Interviewer: A phenylalanine sits beside two valines and a pair of cysteines on the surface of our target, MerP, the mercury resistance system substrate-binding protein from Bacillales.

The target sequence is: MDAKQEAKATIETSKTGTFTVLGMDCCPPSVVESVLEQVDGVSKTAIKVSGSKGEVTVSFDDKKTDLQAIKTAVSDFGLGVE

The starting minibinder, 73 residues long, is: SKEKNLKAKDDIIDIIEEKVAKIDSPEAEELKAEAEDIAAEMDQAEDEDDVADLIRELLDIFKEFLKVVAANS

Predicted complex (target, then binder):
């Protein structure tokens, strides 16, 4: 449990989303996770790599960001996003 | 976290060293030097917030580096 570190009776507003990243030949998961974590509101990331693709799972605060903004951060870095 | 950012830094430097050795590009050598300077600062940093600021800079350099590598492929 990695909520705002000890928020009792907290209503968790975080959402989970998945999307595919393309062109991961360049970059191990650690680099892509670092890019994702630059987005304010992103709390957890996981990537399952298969060849040049990665299936990304992110947890985020939907009051601060959304899945489209997260995808945009990845595409701005230079990776394809589906 | 500081540990995740230091891992990403190590991975970025490893990739840069590997790819620079395979191309003949003064621009790539210049970006490698800049990345190494930032990585050295990350190794010296004690504050988690300083490391987070530095990885942001390193990611920008790496983005530019990958463009240069692509142009030389």

How do they meet?

Designer: All structures and binding effects here are computed, not measured. On binder helix 1, Lys4 forms a salt bridge with target Glu37, and Asp11 hydrogen-bonds to target Ser30 while resting on Pro28. Binder Ala8, Ile12 and Ile15 touch target Ser30, Val31 and Pro28, respectively. On helix 3, binder Leu59, Phe62 and Leu66 cover a patch including target Val31, Val35 and Phe77, flanked by hydrogen bonds from binder Arg56 and Lys63.

Interviewer: The first trial puts Asp11Ile and Arg56Leu into the binder. What happens?

Designer: The pair is predicted to impair binding severely. Neither new side chain can supply the former hydrogen bonds to target Ser30 and Gln38. That may explain it, but no reliable bound arrangement emerges to check.

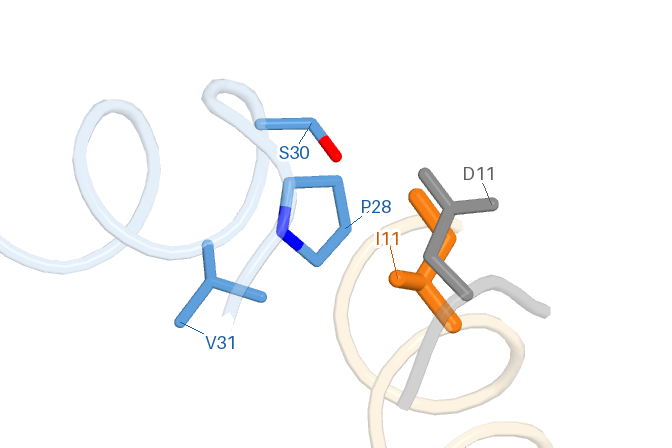
Binder Asp11Ile beside target Pro28, Ser30 and Val31, with the old side chain gray, the new one orange and target residues blue. The close-ups each come from a single predicted structure, whose polar contacts are dashed; the text follows the consensus of the predictions, so the two can differ.

Interviewer: What about Glu36Tyr with Glu64Asp?

Designer: They are predicted to be neutral. These binder positions, on helices 2 and 3, have no consistent contact with the target before or after, and neither substitution is kept.

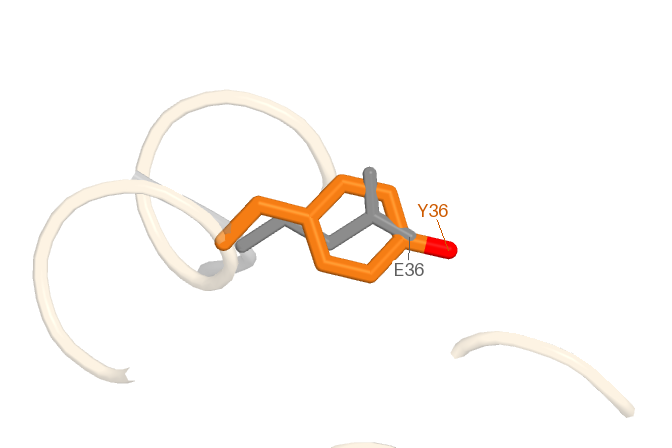
Binder Glu36Tyr, with no target residue close enough to draw.

Interviewer: And Arg56Leu with Lys63Arg?

Designer: Predicted affinity is lower. Binder Leu56 touches target Gln38 without arginine's hydrogen bond. Binder Arg63 keeps the bond to the target's Asp76 backbone and the contact with Phe77. It also packs against Asp76, and binder Leu59 gains a Phe77 contact, so extra packing does not guarantee a better design. Either substitution could be responsible.

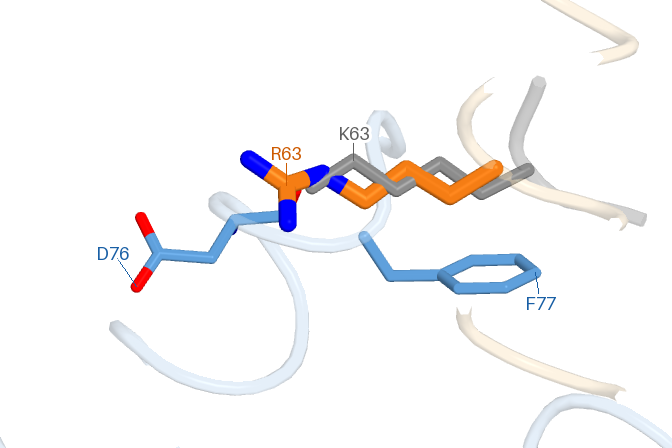
Binder Lys63Arg with target Asp76 and Phe77.

Interviewer: How does Asp11Glu fare alongside Phe62Gln?

Designer: The combination is computed to be unfavorable. Binder Glu11 still bonds to target Ser30 but leaves Pro28, while binder Gln62 retains target Phe77 but loses Val31. A polar amide probably suits this greasy patch less than a ring does, though the effects are not separated.

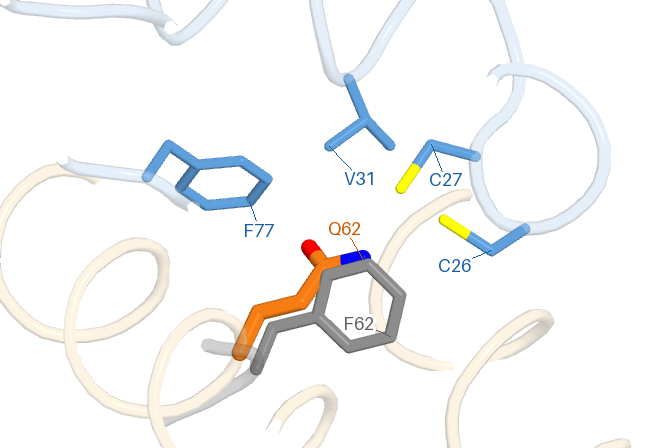
Binder Phe62Gln with target Cys26, Cys27, Val31 and Phe77.

Interviewer: What does Arg56Gln do alone?

Designer: It leaves predicted affinity about the same and is not kept. The hydrogen bond to target Gln38 gives way to simple packing, suggesting that neither this bond nor the positive charge is essential.

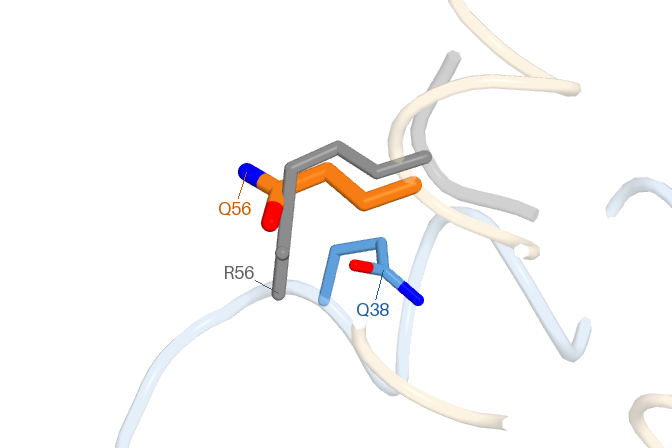
Binder Arg56Gln beside target Gln38.

Interviewer: And Leu59Ile with Phe62Pro?

Designer: That is predicted to be strongly deleterious, with no dependable placement of the binder. The original residues cover target Val31, Ser34, Val35, Gln38 and Phe77. Proline lacks the backbone hydrogen a helix needs, and isoleucine branches close to the backbone, so either may disturb this face of helix 3.

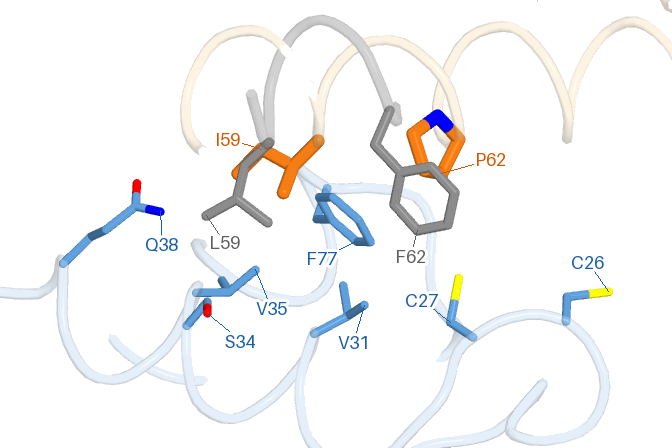
Binder Leu59Ile and Phe62Pro with target residues including Val31, Ser34, Val35 and Phe77.

Interviewer: What comes of Ala8His?

Designer: It is predicted to impair binding. Where alanine simply rests against target Ser30, histidine hydrogen-bonds to target Ser30 and Glu37 and touches Glu33 and Ser34. However, binder Asp11 shifts its packing from target Pro28 to Ser30, and binder Ile12 loses target Val31. The larger residue may unseat its neighbors on helix 1.

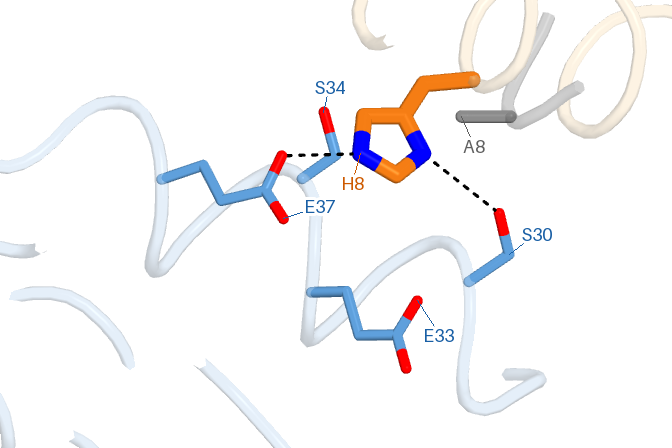
Binder Ala8His with target Ser30, Glu33, Ser34 and Glu37.

Interviewer: How about Leu59Met?

Designer: This substitution is computed to be unfavorable. Methionine keeps target Ser34 and Val35, gives up Gln38 and reaches Val31 and Phe77. Those contacts do not readily explain the result, though a more flexible chain may cost more to hold in place.

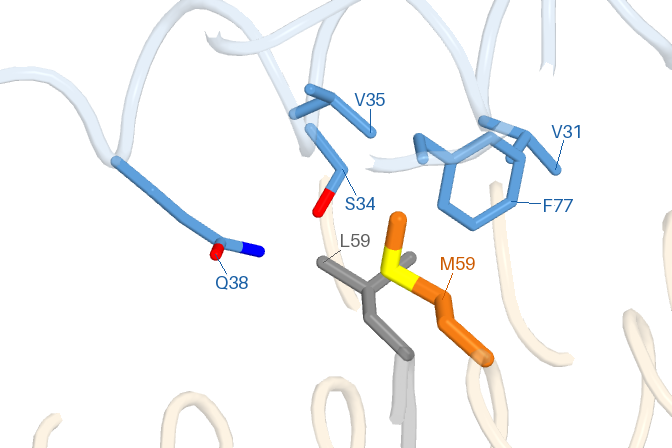
Binder Leu59Met with target Val31, Ser34, Val35, Gln38 and Phe77.

Interviewer: What happens with Asp11Tyr and Phe62Tyr together?

Designer: Predicted affinity is far lower, and the complex is too uncertain to read contacts from. One tyrosine replaces the small acid bonded to target Ser30. The other adds a hydroxyl to the ring that lay against target Val31 and Phe77. This trial cannot apportion the loss.

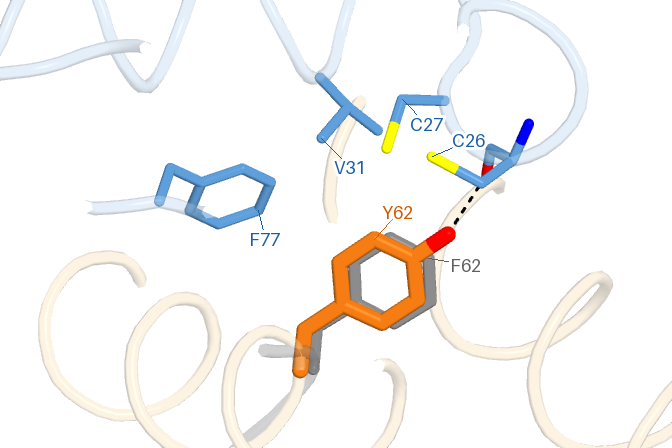
Binder Phe62Tyr with target Cys26, Cys27, Val31 and Phe77.

Interviewer: And Lys4Arg with Asp11Leu?

Designer: They are computed to be highly unfavorable, again without a trustworthy complex. Arginine could in principle preserve the salt bridge to target Glu37, whereas leucine's side chain cannot bond to target Ser30. That makes binder position 11 the likelier cause, by inference only.

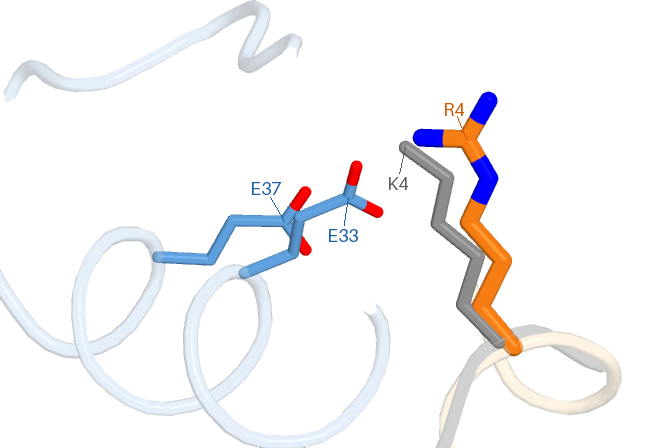
Binder Lys4Arg, laid onto the earlier design's pose, with target Glu33 and Glu37.

Interviewer: What does Asp53Asn do?

Designer: It is predicted to be neutral and is set aside. It removes a charge from binder helix 3, at a position where neither residue steadily engages the target.

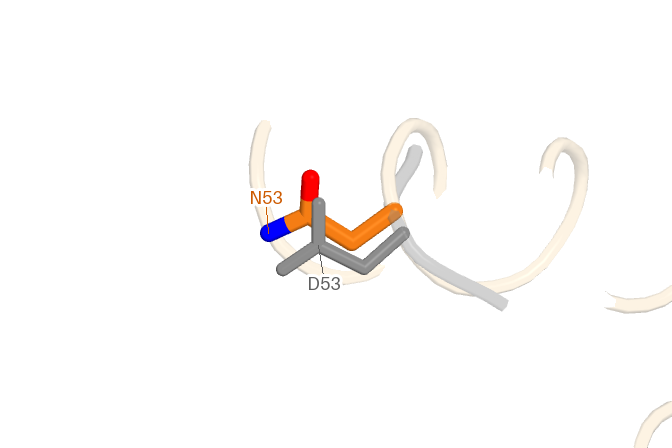
Binder Asp53Asn, with no target residue near enough to show.

Interviewer: And Asp11Tyr by itself?

Designer: It is predicted to impair binding greatly, leaving no credible docked arrangement. This substitution alone therefore suffices for a loss like that of the tyrosine pair. A bulky ring probably cannot reproduce aspartate's fit against target Pro28 and its bond to Ser30. The starting sequence remains the best design so far.

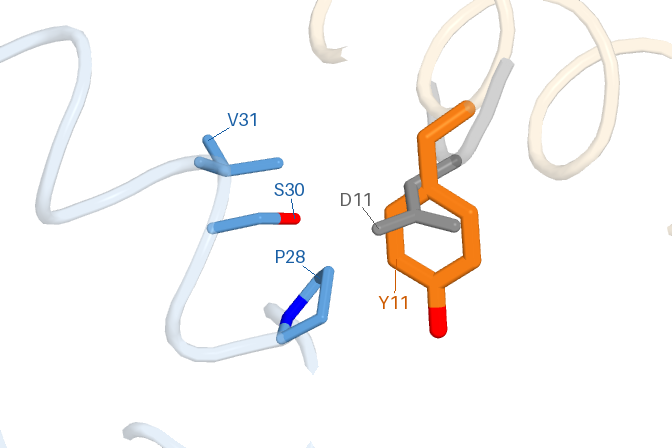
Binder Asp11Tyr with target Pro28, Ser30 and Val31.

Interviewer: How does Glu3Pro fare?

Designer: It is predicted to be beneficial, and gives the new best design so far. Neither residue makes lasting contact with the target, so direct contacts do not explain the gain. Proline is often tolerated in a helix's first turn and might help set the start of binder helix 1.

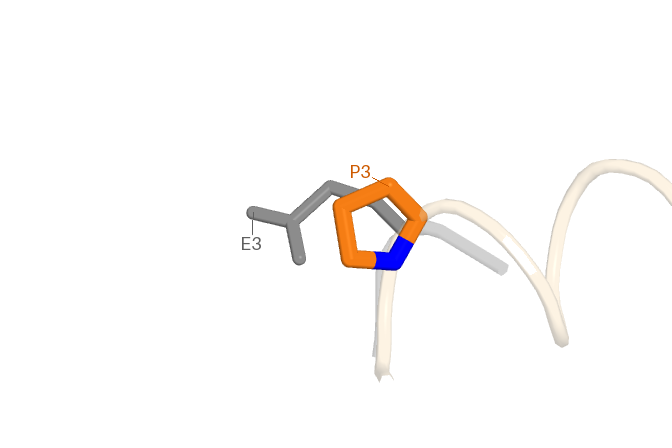
Binder Glu3Pro, with no target residue within drawing range.

Interviewer: On that background, what about Lys4Leu?

Designer: Predicted affinity is higher, so it is carried forward. In the Pro3 design, binder Lys4 forms salt bridges with target Glu33 and Glu37. Leucine instead lies against both and against Ser30, while binder Leu66 picks up target Cys26. Glutamate has a hydrocarbon stem, and covering it may be worth more than salt bridges that compete with water.

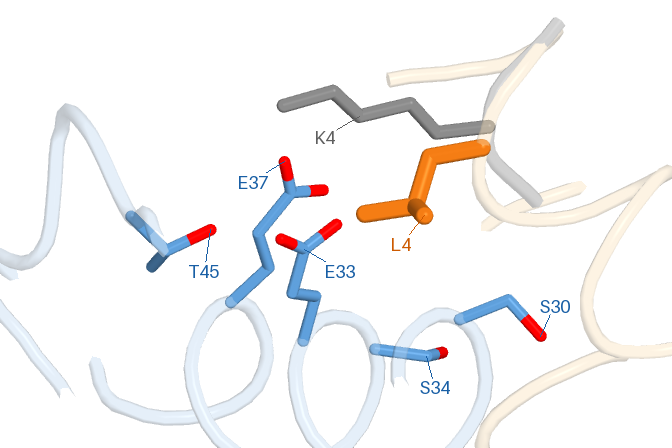
Binder Lys4Leu with target Ser30, Glu33, Ser34, Glu37 and Thr45.

Interviewer: What comes of Leu59Gln?

Designer: It is predicted to be deleterious. In the best design so far, binder Leu59 touches target Ser34, Val35 and Phe77. Glutamine keeps Phe77 and hydrogen-bonds to Ser34 and Gln38, but loses Val35. Although binder Leu4 gains target Ser34, binder Asn5 loses its bond to that serine, and binder Phe62 loses target Val31. The new polar bonds apparently fail to repay these losses, and leucine stays.

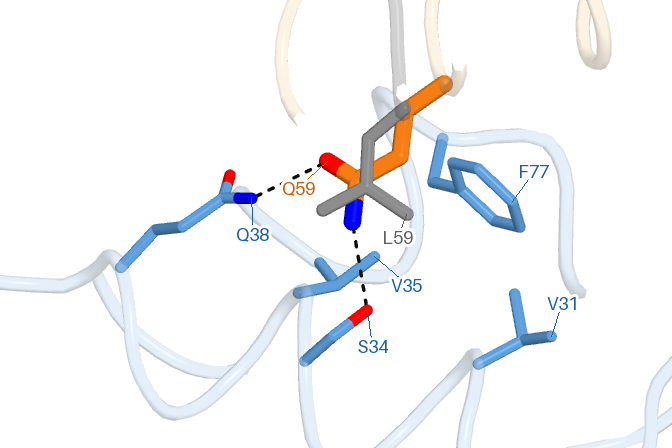
Binder Leu59Gln with target Val31, Ser34, Val35, Gln38 and Phe77.

Interviewer: And Asp11Glu together with Arg56Gln?

Designer: The pair is predicted to improve binding, and both are kept. Binder Glu11 preserves the bond to target Ser30 and, this time, the Pro28 contact. Binder Arg56 only touches target Gln38 in this background, whereas Gln56 also hydrogen-bonds to it. The backbone of binder Ala52 now bonds to Gln38 too, and binder Ala8 reaches target Val31. Both helices may seat better, but neither substitution is isolated on this background, so the credit belongs to the pair.

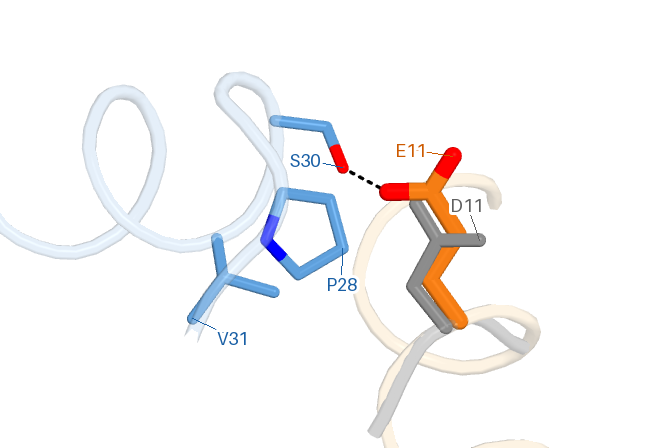
Binder Asp11Glu with target Pro28, Ser30 and Val31.

Interviewer: What does Phe62Ile do?

Designer: Predicted affinity is essentially unchanged, so phenylalanine stays. Isoleucine holds target Phe77 but loses Val31. Binder Ala8 also loses that valine, and binder Gln56 no longer packs against target Gln38. The contacts do not explain this tolerance, but hydrophobic character may matter more here than a ring.

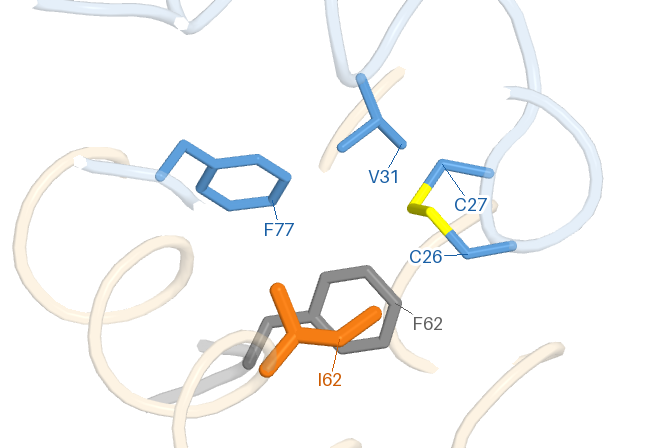
Binder Phe62Ile with target Cys26, Cys27, Val31 and Phe77.

Interviewer: Which design is best overall?

Designer: The one carrying Glu3Pro, Lys4Leu, Asp11Glu and Arg56Gln, whose predicted affinity is far higher than the starting design's and whose interface is modelled with confidence.

Its sequence is: SKPLNLKAKDEIIDIIEEKVAKIDSPEAEELKAEAEDIAAEMDQAEDEDDVADLIQELLDIFKEFLKVVAANS

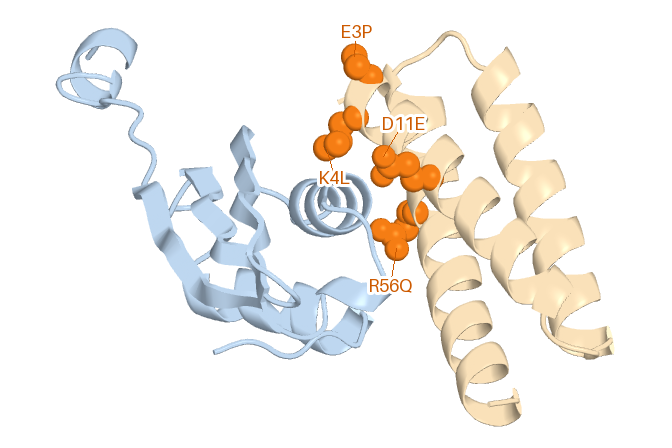
The whole final complex, with the target pale blue, the binder pale orange and side chains that differ from the start as orange spheres.

Interviewer: So what does this target want from a binder?

Designer: The predictions favor a hydrophobic center over target Val31, Val35 and Phe77. At binder position 59, leucine does better than methionine or glutamine, while position 62 accepts phenylalanine or isoleucine. Binder Ile12, Ile15 and Leu66 extend that surface, though they are never varied.

On binder helix 1, the predictions favor an acid at position 11 bonding to target Ser30, small alanine over histidine at 8, leucine over lysine at 4 against the target's glutamates, and proline at 3. Glutamine at binder position 56, facing target Gln38, is favored together with Glu11.

They argue most strongly against large hydrophobic residues at binder position 11: tyrosine even alone, and leucine or isoleucine within the pairs tried. Proline in the middle of helix 3 also looks worth avoiding, although that evidence comes from a double substitution.